# Fitting a helical minibinder to a HicA family toxin

This site on a type II toxin-antitoxin system HicA family toxin from Pleosporales poses a problem of mixed chemistry. A helix bearing basic side chains and a tryptophan lies beside a partly hydrophobic strand, which runs into a loop of prolines and polar residues. A binder must cover the nonpolar surface while compensating any polar groups it shields from water.

Target sequence: MKVNKRSYGTLRAMFPNTPEERRKEVDWDVFVAALGEAGFAARSGGGSMVSFKERAGTGTIIFHKPHPTPKIDPIMLQSMGKRMNKWFRWHRGVFAVVEKGDLD

The starting minibinder, 82 residues long: MTEKEKLLKEYQELYEYYKSSYEHHKKQLEKLQEFAKANAGSGLSPEAKQMIEIGIDALIDWTAYLKLQMKRTAEKIKRLLQ

This is the structural model for those sequences.
Amino acid sequence: MKVNKRSYGTLRAMFPNTPEERRKEVDWDVFVAALGEAGFAARSGGGSMVSFKERAGTGTIIFHKPHPTPKIDPIMLQSMGKRMNKWFRWHRGVFAVVEKGDLD
Amino acid sequence: MTEKEKLLKEYQELYEYYKSSYEHHKKQLEKLQEFAKANAGSGLSPEAKQMIEIGIDALIDWTAYLKLQMKRTAEKIKRLLQ
């Protein structure tokens, strides 16, 4: 699946291979944008609950927005990666950076 | 109040915030698990069963995160009191 460079970095950090990736902290809004680029639309489910629904399918996953600071720490980000693997078979290799011709 | 006393109060309030949130979501998890067990052989649609499983999965992950944040905050309080 093709995503912009910022989203690529975020999504790959869910499945880290380097020490830098294993330590990556991500703002919630950046994560929501990255999942949107990857085809999952966010809807609030009340409180901290956010539902992410596939645009091109029927799949849904629920993540909770961190409080009081809306930052996803590396442990949480990697756990989200494990859940995306469980439900949608996501792995590090499914992502590619959008190329110039893809934007046309 | 001293800077140390201000920081200690902030961490104590943060700890209580995480604890309250943990207890709330743990009760939600238990209720949802009880509902799933009570309806395991009932006429729930496959879609309803899947949404329940997705919700349980999310609450397990979220309550584990909240417990970790309680532990981290408690460690910060302990170090301030050294």

The binder's second helix makes most of the initial contacts, running across the target's W87, I62 and M76, while its first helix meets the target loop at H67 and P68. All structures here are computed, and every effect on binding is a prediction that no experiment has checked. Substitutions always refer to the binder, and each variant is built on and compared with the baseline, the best design up to that point.

## L59F

Binder L59, on the second helix, only grazes target H64. Phenylalanine here is expected to help, and L59F enters the baseline. The ring rests against both H64 and M49 of the target, probably filling space that the smaller leucine leaves open.

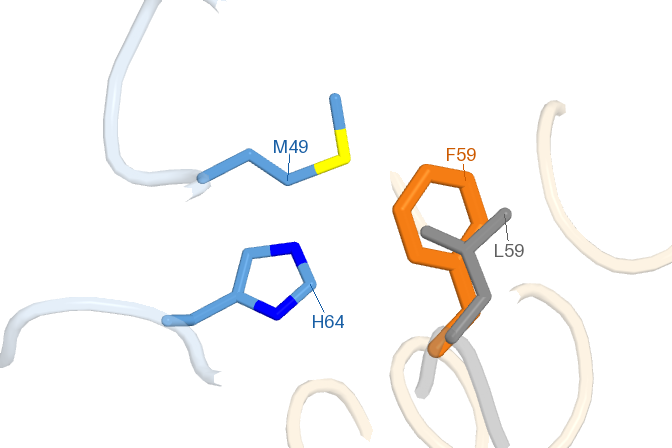
L59F beside target M49 and H64, with the old side chain in gray, the new one in orange and target residues in blue. In every panel, a dashed line is a polar contact in that particular model; a bond that most other predictions lack is treated as absent in the text.

## Y18W + Q69E

On the first helix, Y18 lies against target P68; on the second, Q69 just reaches target D73. The pair is expected to hurt badly. W18 still meets the proline, but E69 puts a negative charge near D73. Binder L14, Y17 and W62 lose contact with target P68, H67 and K65, respectively, although Y65 gains target D73. Charge repulsion, the bulkier indole or both could be responsible.

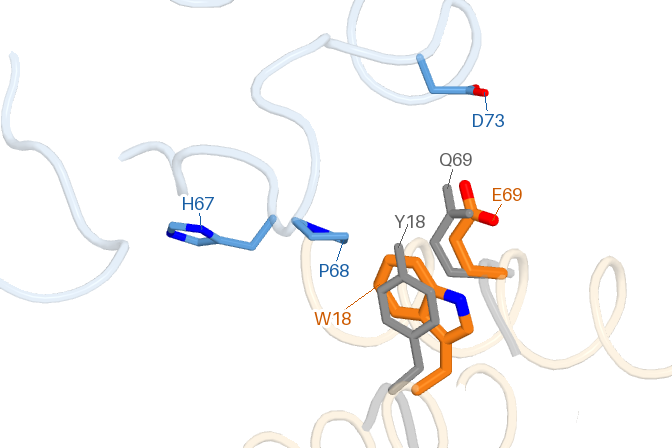
Y18W + Q69E with target H67, P68 and D73.

## E53Q

E53, on the second helix, forms a salt bridge with target K86 and leans on target W87. Converting it to the amide is expected to hurt. Q53 keeps the tryptophan contact but loses the salt bridge, and since the two side chains are nearly the same size, charge is the likely difference.

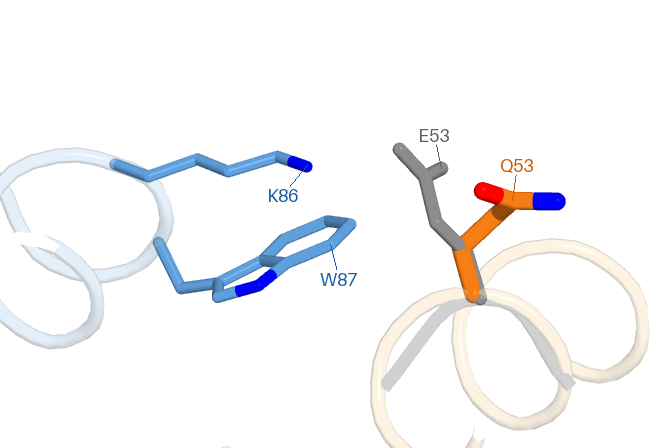
E53Q next to target K86 and W87.

## Q50L + Y65M + Q69E + R72H

Along the second helix, Q50 touches target W87, Y65 covers target P66 and M76, Q69 skirts target D73, and R72 pairs with that aspartate. Replacing all four is expected to hurt severely. No reliable binding arrangement emerges, so the new contacts cannot be read. Removing a positive charge near D73 while adding a negative one is a plausible contributor.

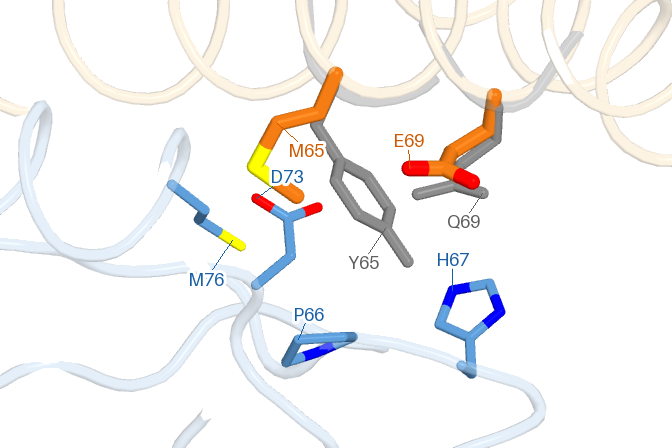
Y65M and Q69E, overlaid on the baseline pose, with target P66, H67, D73 and M76.

## E53A

This substitution trims E53, the partner of target K86 and W87, to a methyl group. It is expected to hurt. Alanine still touches W87, but the salt bridge disappears, and binder Q50 and M51 part from target W87 and T60. The loss shared with glutamine is the ion pair, which again points to the charge.

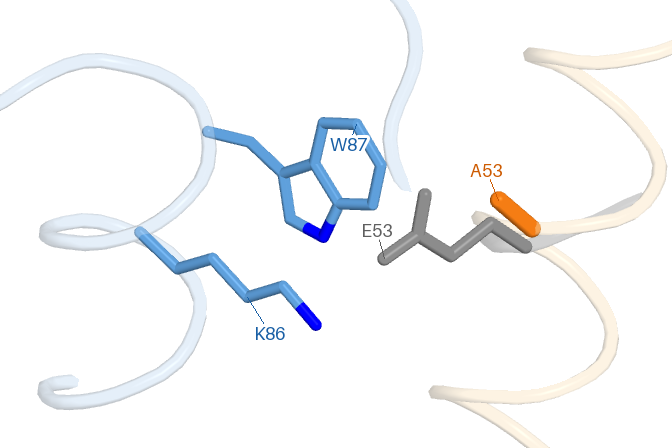
E53A with target K86 and W87.

## L14A + Y65Q

L14 on the first helix sits against target P68, and Y65 on the second against target P66 and M76. Shrinking both is expected to hurt a great deal. A14 makes no lasting contact, and Q65 retains only M76. Binder E53, I54 and F59 also lose target K86, I61 and H64, respectively, suggesting that poorer packing at the loop unsettles the wider interface.

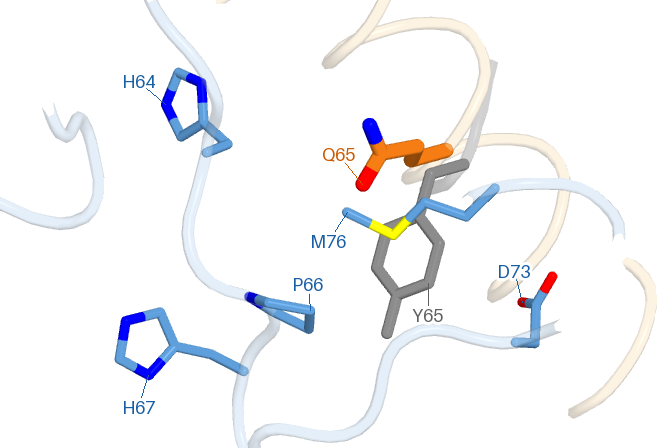
Y65Q among target H64, P66, H67, D73 and M76.

## E53R + L68Y

E53 engages target K86 and W87, while L68, farther along the same helix, brushes target I75. Together these substitutions are expected to hurt considerably. Neither new side chain settles on the target, and binder Y18, Q50 and W62 lose target P68, W87 and K65. Arginine facing a basic patch is a reasonable suspect, though the tyrosine's share cannot be separated.

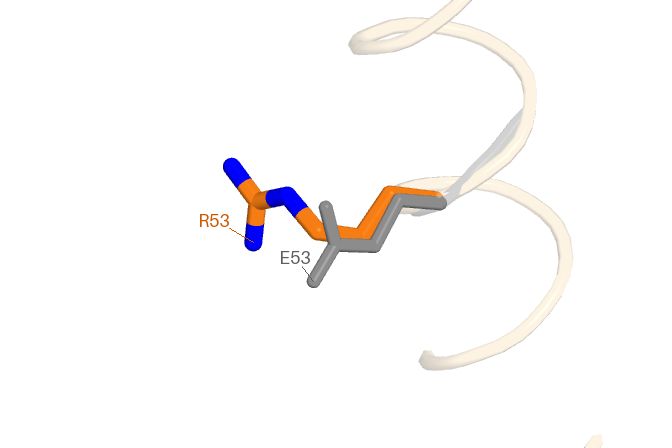
E53R, with the baseline binder overlaid on the variant's pose and no target residue near enough to draw.

## E53Q + F59L + Q69V + R72E

In the baseline, E53 meets target K86 and W87, F59 covers target M49 and H64, Q69 lies at the edge of target D73, and R72 forms a salt bridge with it. The combination is expected to hurt sharply, and the binder's placement becomes uncertain. It includes two changes that look unfavorable individually, E53Q and the return to L59, and the charge reversal near D73 may add to the cost.

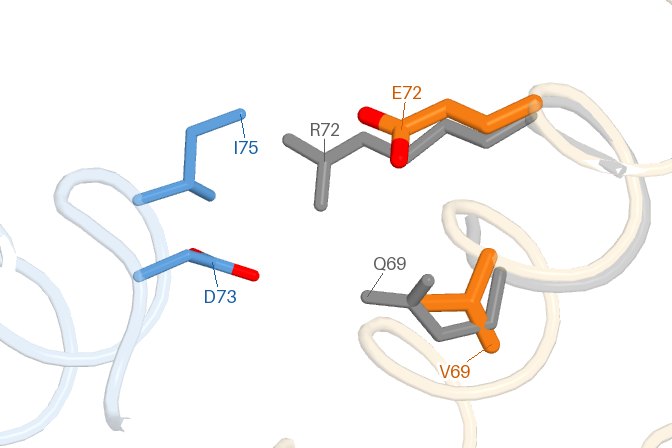
R72E and Q69V, superimposed on the baseline pose, near target D73 and I75.

## I52T + W62Y

Both positions are on the second helix: I52 has no persistent target partner, whereas W62 spreads over target H64, K65, P66, H67 and M76. This variant is expected to help, and both substitutions join L59F in the baseline. T52 stays off the target. Y62 keeps H64 and P66 and forms a hydrogen bond to the H67 backbone. That directional bond may outweigh the lost surface, although an indirect effect of T52 remains possible.

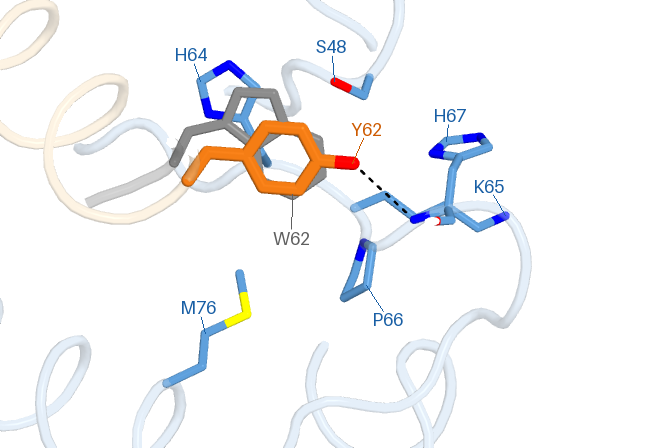
W62Y with target S48, H64, K65, P66, H67 and M76.

## D57N

Midway along the second helix, D57 touches target R83, forms a salt bridge with target K86 and hydrogen-bonds to target W87. Asparagine is expected to hurt greatly. With this single change, the model no longer places the binder convincingly. Shape is almost preserved, so the carboxylate appears to be an important anchor against the basic helix.

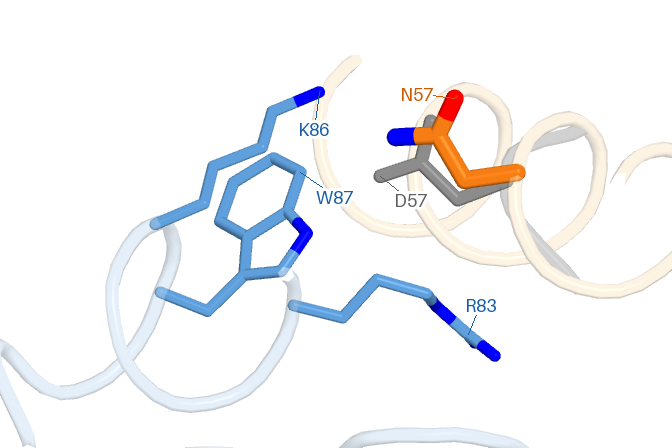
D57N, overlaid on the baseline pose, with target R83, K86 and W87.

## L14I + A58V + Y65F + R72Q

L14 contacts target P68, A58 tucks against target I62, Y65 spans target P66, D73 and M76, and R72 pairs with D73. Changing them together is expected to hurt heavily. The complex has no dependable geometry. Valine might crowd the strand, and glutamine cannot form the ion pair, but neither effect is isolated.

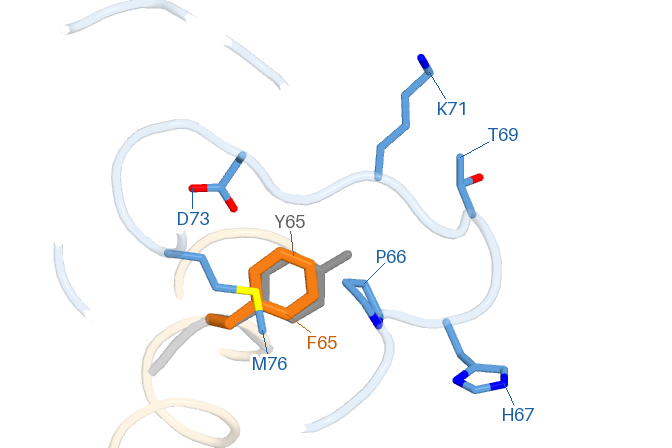
Y65F, placed on the baseline pose, near target P66, H67, D73 and M76.

## E10K + D57E + F59L + Y65H

E10, on the first helix, makes no sustained contact. D57 engages target R83, K86 and W87; F59 covers target M49 and H64; and Y65 lies on target P66, D73 and M76. The set is expected to help and becomes the baseline, undoing L59F while keeping I52T + W62Y.

E57 now forms salt bridges with both R83 and K86 and preserves the W87 hydrogen bond. H65 keeps P66 and M76 and hydrogen-bonds to D73. L59 holds only H64, and K10 remains away from the interface. Elsewhere, binder Y62 gains target S48, L68 gains target D73, and R72 switches its salt bridge from D73 to target E25. Glutamate's longer reach and histidine's polar ring are plausible explanations, but the gain belongs to the group.

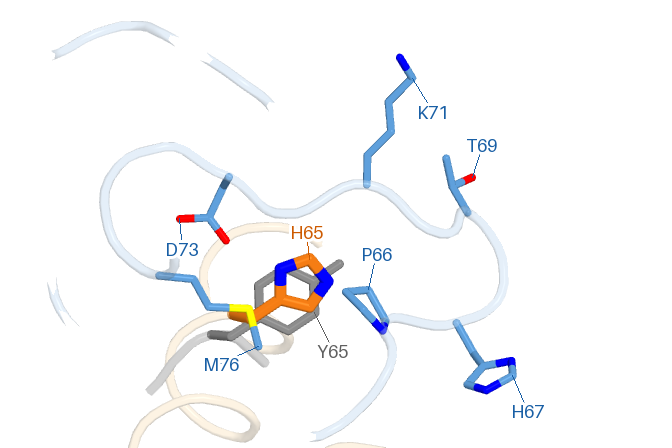
Y65H near target P66, H67, D73 and M76.

## E57M + A58V + Y62F + H65F

E57 bonds to target R83, K86 and W87, A58 faces target I62, and Y62 and H65 hydrogen-bond to the target's H67 backbone and D73, respectively. These more hydrophobic replacements are expected to hurt substantially. No trustworthy pose results. Probably the added nonpolar surface cannot repay the missing salt bridges and hydrogen bonds, and valine may also fit poorly.

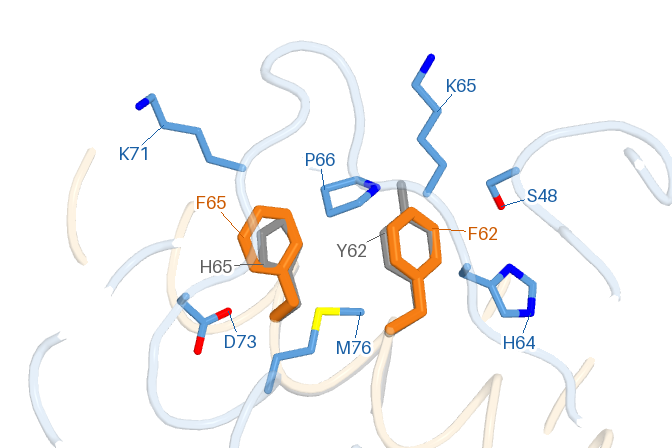
Y62F and H65F, overlaid on the baseline pose, with target S48, H64, P66, D73 and M76.

## M51Y

M51, early in the second helix, rests on target T60. Tyrosine is expected to make little difference, so the baseline keeps methionine. Y51 touches target I62 instead, apparently trading one strand contact for another of similar value.

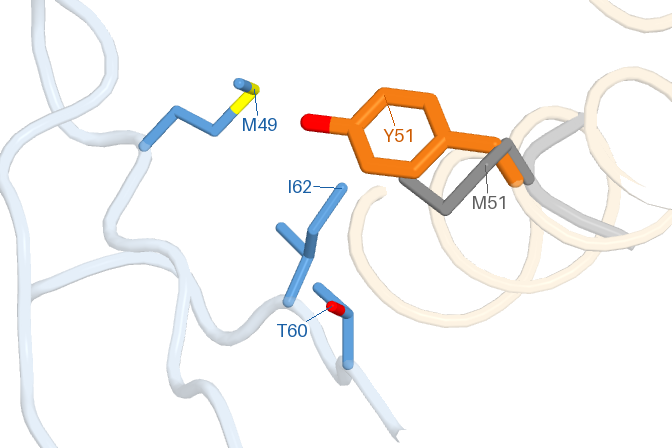
M51Y beside target M49, T60 and I62.

## L14G + E53M + A58T + Y62W

L14 meets target P68, E53 target K86 and W87, and A58 target I62, while Y62 contacts target S48, H64, P66 and the H67 backbone. This variant is expected to hurt badly, and its position on the target is unresolved. Losing the acid at 53 fits the earlier single substitutions, and glycine could weaken the first helix, but the individual costs are unknown.

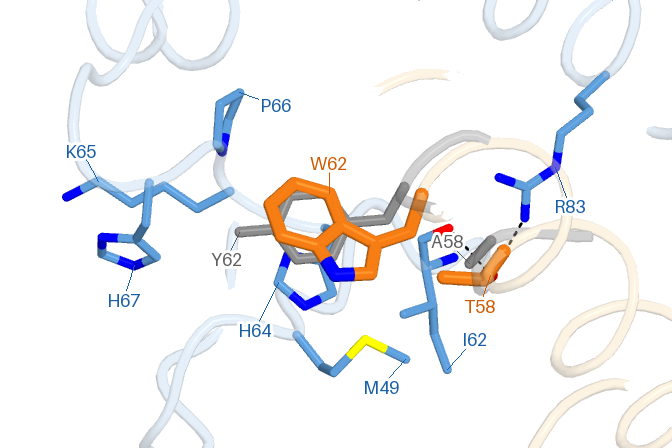
Y62W and A58T among target M49, I62, H64, P66, H67 and R83.

## Y62I + Q69R

Y62 nestles among target S48, H64 and P66 and bonds to the H67 backbone; Q69 has only marginal contact with target D73. The double substitution is expected to hurt. The new isoleucine retains just H64, while R69 forms a salt bridge with target E25. That ion pair seemingly fails to make up for the tyrosine's ring and hydroxyl.

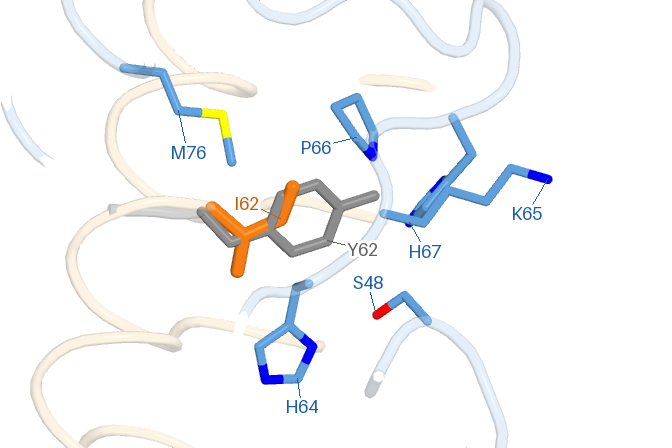
Y62I with target S48, H64, K65, P66, H67 and M76.

## The resulting design

The best design carries E10K + I52T + D57E + W62Y + Y65H. It is predicted to bind far better than the starting design, with a confidently modeled interface.

Final sequence: MTEKEKLLKKYQELYEYYKSSYEHHKKQLEKLQEFAKANAGSGLSPEAKQMTEIGIEALIDYTAHLKLQMKRTAEKIKRLLQ

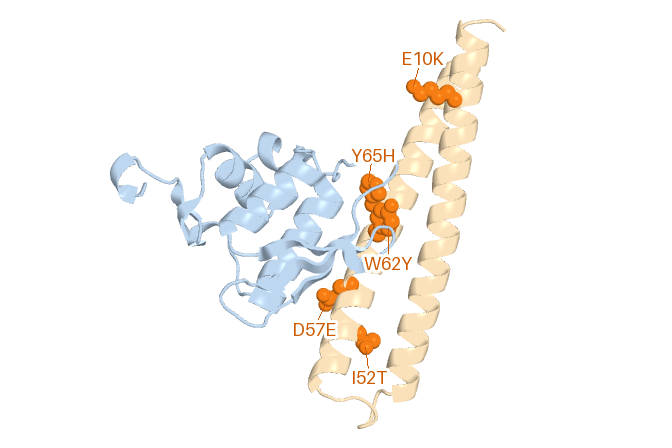
The final complex, with the target in pale blue, the binder in pale orange and side chains that differ from the start as orange spheres.

## What this target wants

The predictions most clearly favor acidic side chains facing the target's R83, K86 and W87. Neutralizing binder position 53 is expected to hurt, and neutralizing 57 to hurt greatly. Glutamate at 57 reaches both basic residues, while binder D61, never varied, also pairs with R83.

Along the target strand, the favored models keep hydrophobic I54 and small A58 against target I62. Larger residues at 58 appear only in unfavorable combinations, so that size limit is tentative. Position 59 accommodates a hydrophobic side chain against target H64: phenylalanine alone is expected to help, although the best design has leucine.

At the target loop, the predictions favor rings that both pack and hydrogen-bond, with tyrosine at binder 62 for the H67 backbone and histidine at 65 for D73, though each arrives with other substitutions. Binder L14, Y17 and Y18 cover target P68, and R72 supplies a positive charge for target D73 or E25. Above all, the models argue against removing the acids at 53 and 57. With less certainty, they also argue against placing acids near target D73, shrinking binder L14, or giving up the rings at 62 and 65.